Researcher: The target is the ribosome-associated heat shock protein Hsp15, with this sequence: MRLDKFLWFTRLTKTRTLAQALAAEGHLRIDGRAVDRAHAEVRVGQVLSFPLHGRVRVLRVLALPARRGSAPEAQACYDDLAPPPQAANVSQQAASD

The starting design is a 63-residue minibinder: QNFFSKATLERIKRRLDDLQERTFERYSERAKRSPEVKALLLRAMILFVLMDAMLSRMIARAQ

Predicted complex (target, then binder):
Amino acid sequence: MRLDKFLWFTRLTKTRTLAQALAAEGHLRIDGRAVDRAHAEVRVGQVLSFPLHGRVRVLRVLALPARRGSAPEAQACYDDLAPPPQAANVSQQAASD
Amino acid sequence: QNFFSKATLERIKRRLDDLQERTFERYSERAKRSPEVKALLLRAMILFVLMDAMLSRMIARAQ
């Protein structure tokens, strides 16, 4: 599947234009290899790493979406290996959950 | 503060790209079986992304 479509369909980017730019900038890596083409191939089991919105994203591809679906549908397509820090982890207060 | 030439920075970036690819190739299978190796590989991948971003900014300013 095209890298730019994967980024957009999985809602990793909010726009197709950002997905195309992110895929072409040369900072995204598939299994540690830098790619610089929006049409680079993505396959299930590969690990993507890239900067986005001031953070580093690292994720494993679990499925290739056929469309830009809902947020839960999109999140099911990858395993987020470097999720954002949770506010609760900072304080270690009472576990109300 | 770009104390290195553009050509030198680009050479460093190519070496970093190669190191990241080899690091992933060497450790990705072990990371599947060892949480410790997985954590170290993840930290290394994050560091590589940050270093690549810094080098790219330095290269852009080296003109």

Where do they meet?

Modeller: Two binder helices lie against the target's strands and loops. Helix 1 mainly faces the polar loop around the target's Arg29, Asp31 and Arg33. Helix 2 covers a more hydrophobic patch, including the target's Pro51, Val56, Val58 and Leu81, and also reaches its His27 and Arg29. All structures and outcomes here are computed, and none has been checked by experiment.

Researcher: With the starting design as the running best, what does D52H in helix 2 do in the first round?

Modeller: It is predicted to impair binding. The binder's Asp52 hydrogen-bonds to the target's His27 and forms a salt bridge with its Arg29. Histidine keeps the hydrogen bond and rests against His27, but lacks the negative charge. The extra packing probably fails to repay the lost salt bridge.

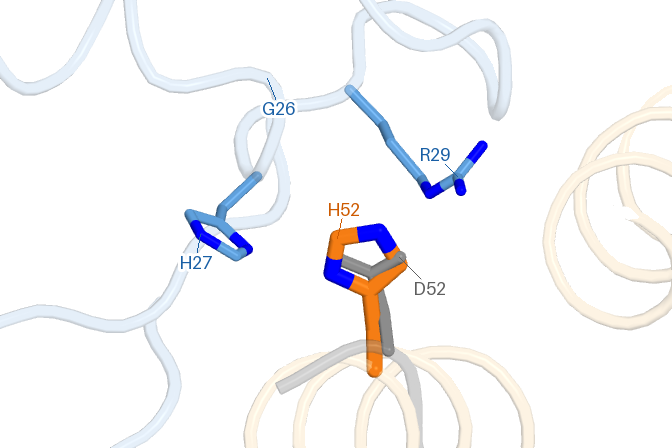
D52H, with the old side chain in gray, the new one in orange, and the target's Gly26, His27 and Arg29 in blue. These views use one predicted model apiece and draw its polar contacts as dashes; the text goes by what most predictions agree on, which may be fewer bonds.

Researcher: How does I46Y, in the same helix, fare?

Modeller: It scores far below the running best. The binder's Ile46 sits against the target's Val56, whereas the tyrosine variant cannot be placed reliably on the target. A large aromatic ring may not fit there, though no dependable structure confirms this.

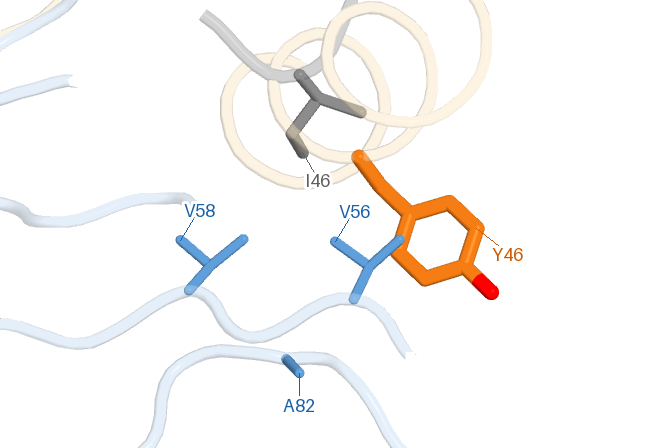
I46Y beside the target's Val56, Val58 and Ala82.

Researcher: And K38V, earlier in helix 2?

Modeller: That mutation is predicted to be severely damaging. The binder's Lys38 only grazes the target's Leu81, and valine makes no lasting contact. Elsewhere, the binder's Glu25 gains a salt bridge to the target's Arg33, while its Asp52 loses the one to Arg29. That loss may contribute, but the local contacts do not explain so large a drop.

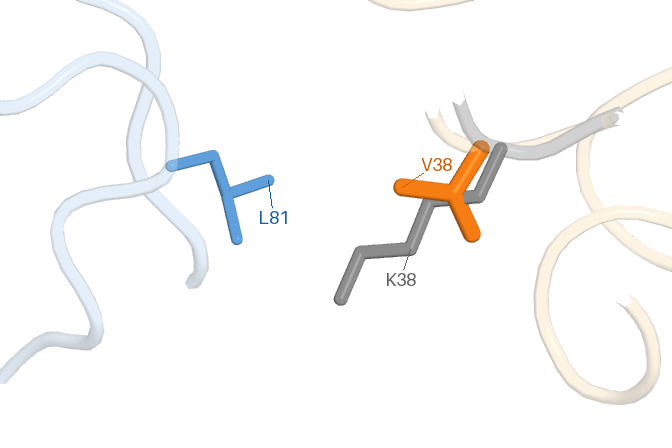
K38V with the target's Leu81.

Researcher: What happens with D17N in helix 1?

Modeller: It scores about level with the running best and is not carried forward. The salt bridge from the binder's Asp17 to the target's Arg29 becomes a hydrogen bond, and the binder's Lys13 no longer holds its like charge near that arginine. A neutral polar group of similar shape seems adequate.

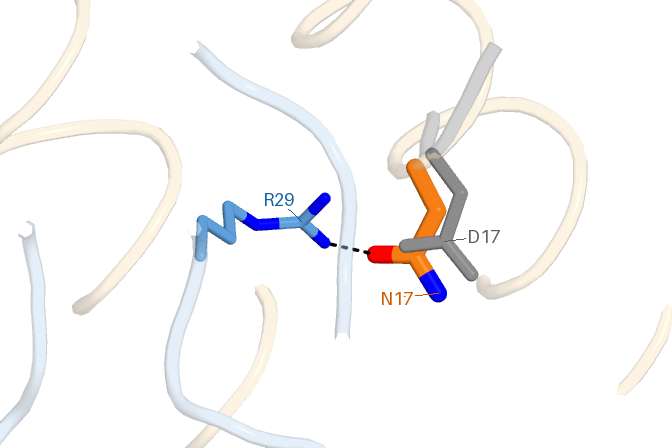
D17N next to the target's Arg29.

Researcher: What about L50N, D52Y and S56A together in helix 2?

Modeller: The combination is predicted to diminish binding sharply. Beforehand, the binder's Leu50 lies against the target's Val56, Asp52 engages the target's His27 and Arg29, and Ser56 brushes that histidine. Afterwards, the binder's placement is uncertain. Removing both a hydrophobic contact and a charge pair is a plausible cause, but no single mutation can be blamed.

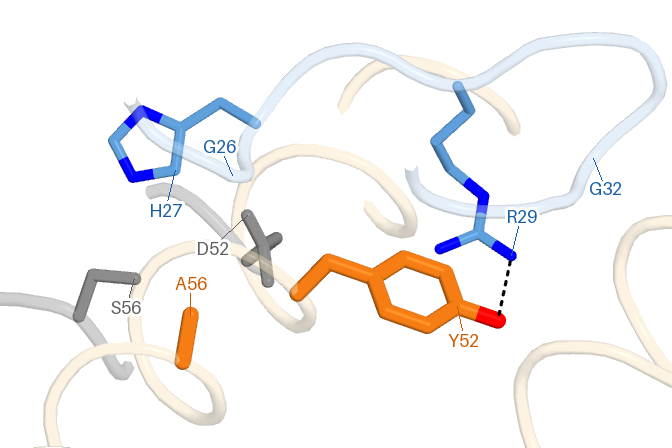
D52Y and S56A with the target's Gly26, His27, Arg29 and Gly32.

Researcher: How does the round with E21A in helix 1 turn out?

Modeller: It is predicted to be tolerated, with no gain, so the running best stands. The binder's Glu21 leans on the target's Arg33, while alanine instead makes a backbone-to-backbone hydrogen bond with the target's Gly32. That bond needs no long side chain and may offset the lost contact.

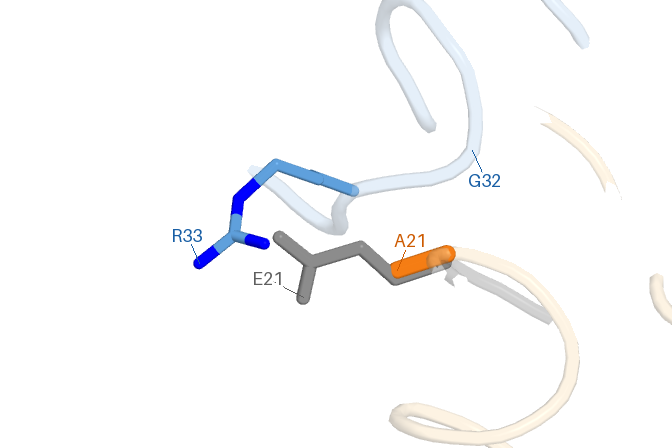
E21A beside the target's Gly32 and Arg33.

Researcher: Back at binder position 17, what does D17H do?

Modeller: This variant scores below the running best. Histidine replaces the salt bridge to the target's Arg29 with a hydrogen bond and touches its Ala34. The binder's Lys13 is no longer near Arg29, and its Met45 loses contact with the target's Val58. Since asparagine is tolerated, the ring's bulk or geometry is a likelier problem than the missing charge.

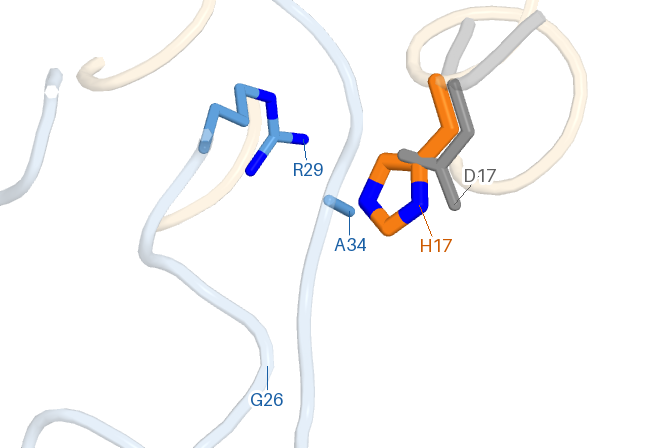
D17H with the target's Gly26, Arg29 and Ala34.

Researcher: And E25S, further along helix 1?

Modeller: It is predicted to diminish binding. The binder's Glu25 has no stable partner, and serine only skims the target's Asp31. Packing shifts elsewhere: the binder's Tyr27 and Ile46 pick up the target's Leu81 and Ala82, respectively, while its Met45 and Val49 let go of the target's Val58 and Ser49. The cost may therefore be indirect.

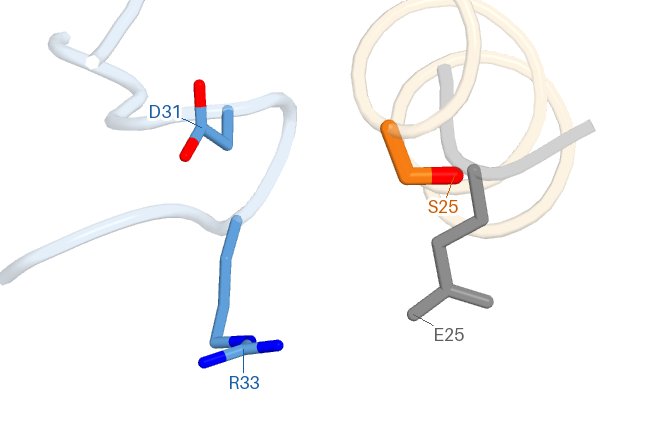
E25S with the target's Asp31 and Arg33.

Researcher: What is the outcome for the neighbouring F24H?

Modeller: The mutation is predicted to be damaging. The binder's Phe24 covers the target's Asp31, Gly32 and Val47. Histidine still meets Asp31 and Val47, and adds a hydrogen bond to Asp31, but loses Gly32. A hydrophobic ring apparently suits this spot better, perhaps because a polar one pays more to shed its water.

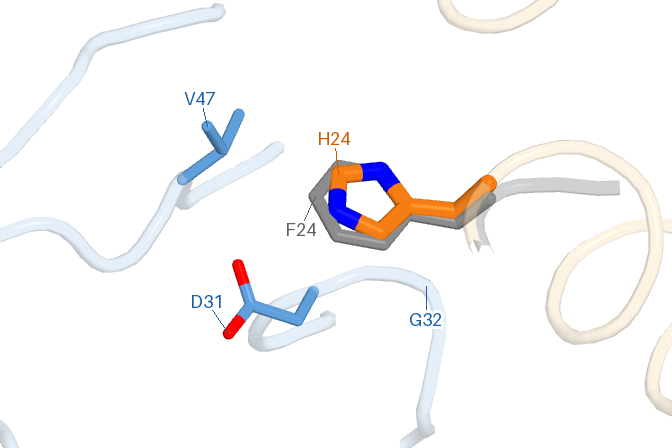
F24H against the target's Asp31, Gly32 and Val47.

Researcher: In helix 2, how does I46K compare?

Modeller: It scores below the running best. Lysine touches the target's Val56 as isoleucine does, so the partner alone does not explain the result. A flexible, charged side chain is probably a poorer match for this hydrophobic strand surface.

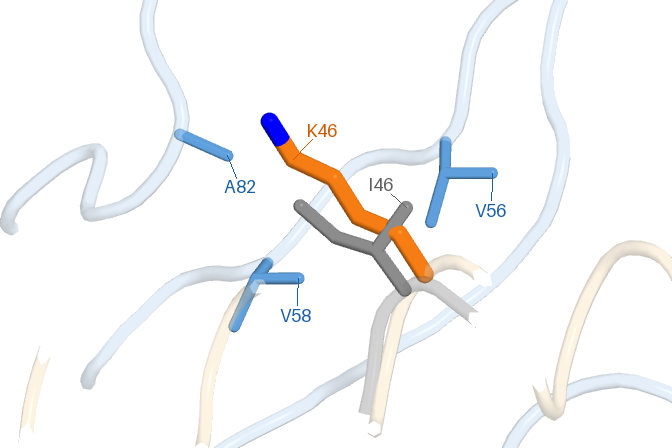
I46K near the target's Val56, Val58 and Ala82.

Researcher: And I46A?

Modeller: Alanine is predicted to impair binding severely. With the isoleucine that rests on the target's Val56 cut to a methyl group, no reliable bound arrangement emerges. Taken with tyrosine and lysine, this suggests that the position needs a moderately sized hydrophobic side chain.

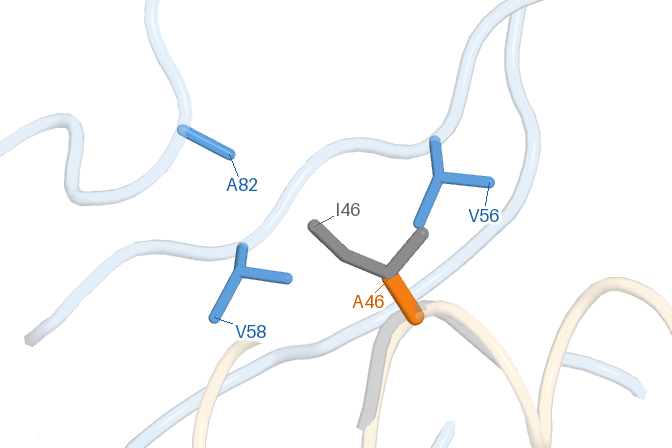
I46A laid onto the earlier design's pose, with the target's Val56, Val58 and Ala82.

Researcher: What does Q20A in helix 1 do?

Modeller: It scores far above the starting design and becomes the running best. The binder's Gln20 both hydrogen-bonds to and lies against the target's Arg29. Alanine keeps only the packing, and the binder's Phe24 loses its contact with the target's Gly32. Contacts alone do not explain the gain. Alanine favors helices, and may also give Arg29 room to settle between the binder's Asp17 and Asp52.

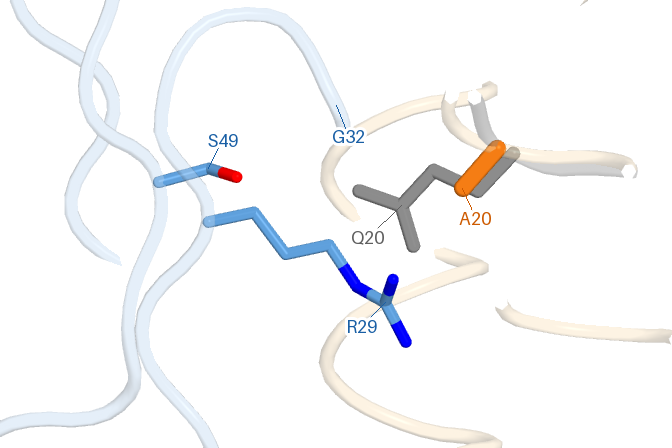
Q20A with the target's Arg29, Gly32 and Ser49.

Researcher: On that background, how does L42A in helix 2 fare?

Modeller: It is predicted to leave binding about unchanged and is not kept. The binder's Leu42 spans the target's Val58 and Leu81, while alanine reaches only Leu81. The binder's Met45 also loses the target's Val47. In possible compensation, the binder's Lys38 forms a salt bridge with the target's Asp79 and settles against Leu81.

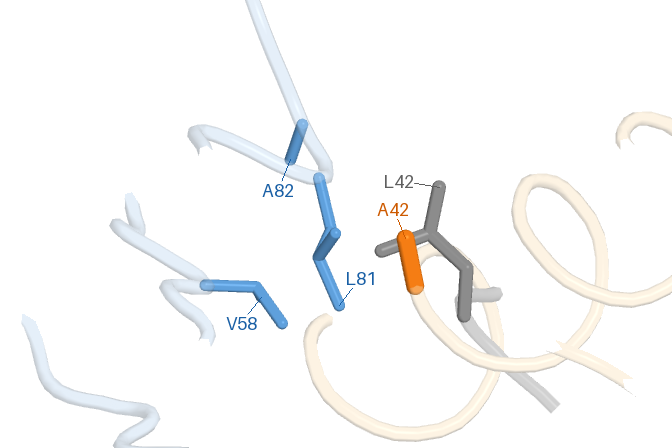
L42A beside the target's Val58, Leu81 and Ala82.

Researcher: What about A53I, further along that helix?

Modeller: It is predicted to boost binding, and joins Q20A in the running best. The binder's Ala53 makes no persistent contact, but isoleucine reaches the target's His27 and Pro51. The larger hydrophobic group probably covers surface that alanine leaves open. The binder's Lys13 also ceases to sit near the target's Arg29, which may ease repulsion.

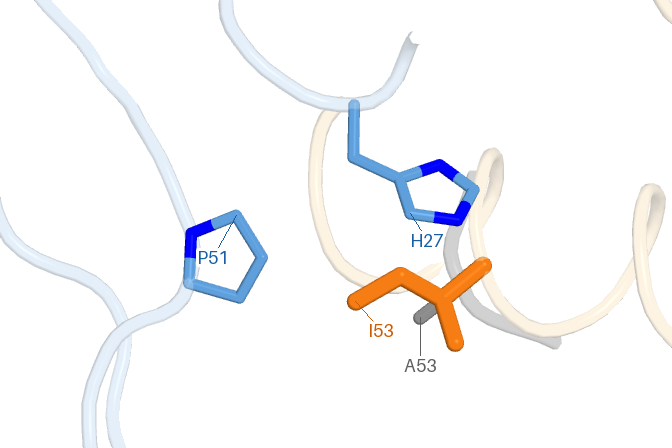
A53I with the target's His27 and Pro51.

Researcher: How does the round with K38Q in helix 2 go?

Modeller: It scores about the same as the running best, so lysine stays. Both side chains only brush the target's Leu81. The positive charge thus seems dispensable, and valine's earlier result may reflect its branched shape or weaker preference for helices, although the backgrounds differ.

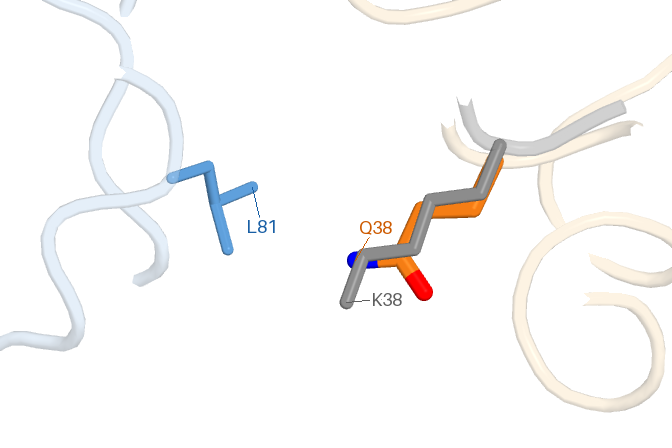
K38Q near the target's Leu81.

Researcher: What comes of E10K and L16N in helix 1, combined with L42V in helix 2?

Modeller: Together they are predicted to be advantageous, and all three enter the running best. Binder position 10 has no regular target partner either way, and position 16 stays at the fringe of the target's Arg29. The binder's Val42 retains leucine's contacts with the target's Val58 and Leu81, while its Ile46 now also reaches Val58. Closer packing may help, but the credit cannot be divided among the mutations.

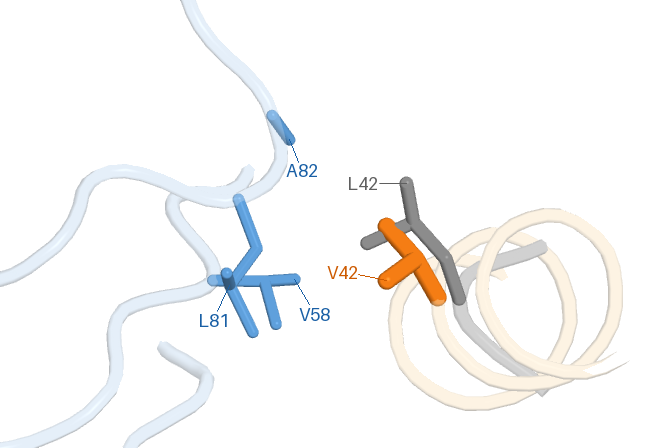
L42V with the target's Val58, Leu81 and Ala82.

Researcher: And D17N and F24Y in helix 1, with V49R in helix 2?

Modeller: That set scores far below the running best. Before the change, the binder's Asp17 pairs with the target's Arg29, Phe24 covers the target's Asp31 and Val47, and Val49 nestles among the target's Ser49, Phe50, Pro51 and Val56. The variant has no trustworthy docked position. A long, charged arginine in valine's snug site is a reasonable suspect, but neither V49R nor F24Y appears alone.

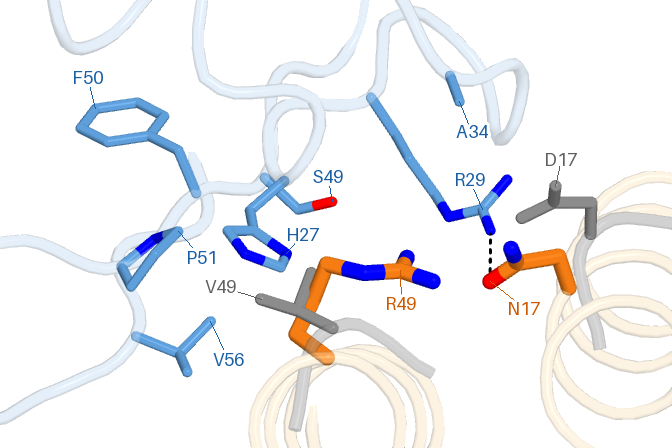
V49R and D17N with the target's His27, Arg29, Ala34, Ser49, Phe50, Pro51 and Val56.

Researcher: What does I46V in helix 2 do?

Modeller: It is predicted to be tolerated, roughly matching the running best without replacing it. Valine keeps isoleucine's contact with the target's Val56 but loses the one with Val58. A branched hydrophobic side chain against Val56 appears to be enough.

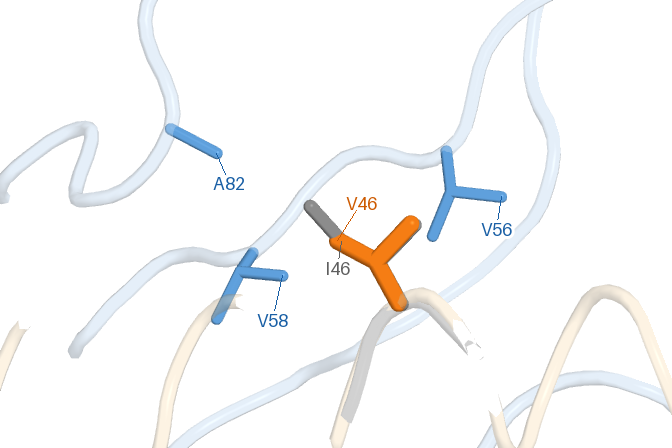
I46V beside the target's Val56, Val58 and Ala82.

Researcher: Which design ranks highest overall?

Modeller: The one carrying E10K, L16N, Q20A, L42V and A53I. It scores far above the start and has a confidently predicted interface. Its sequence is: QNFFSKATLKRIKRRNDDLAERTFERYSERAKRSPEVKALLVRAMILFVLMDIMLSRMIARAQ

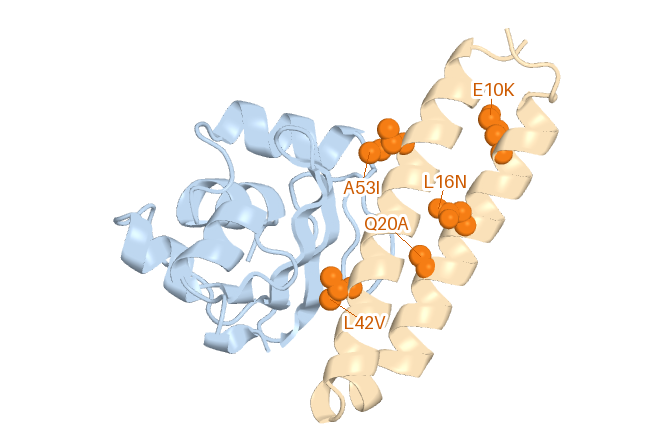
The whole final complex, with the target in pale blue, the binder in pale orange and the side chains that differ from the start as orange spheres.

Researcher: What does this target want from a binder?

Modeller: Around the target's Arg29, the predictions favor compact polar partners and little crowding. On the binder, that means Asp52, aspartate or asparagine at position 17, and alanine at 20. Nearby, they favor the binder's hydrophobic Phe24 over the target's Asp31 and Val47.

Across the target's strands, they favor aliphatic side chains on helix 2: isoleucine or valine at 46 against the target's Val56, and isoleucine at 53 against its His27 and Pro51. The binder's Val49 and Leu50 complete this surface, though neither is varied alone, and position 42 accepts smaller residues.

The changes to avoid, on these predictions, are histidine at binder positions 17, 24 or 52, and a tiny, aromatic or charged residue at 46. Serine at 25 and valine at 38 are also disfavored, so a position with little direct contact is not necessarily free to change.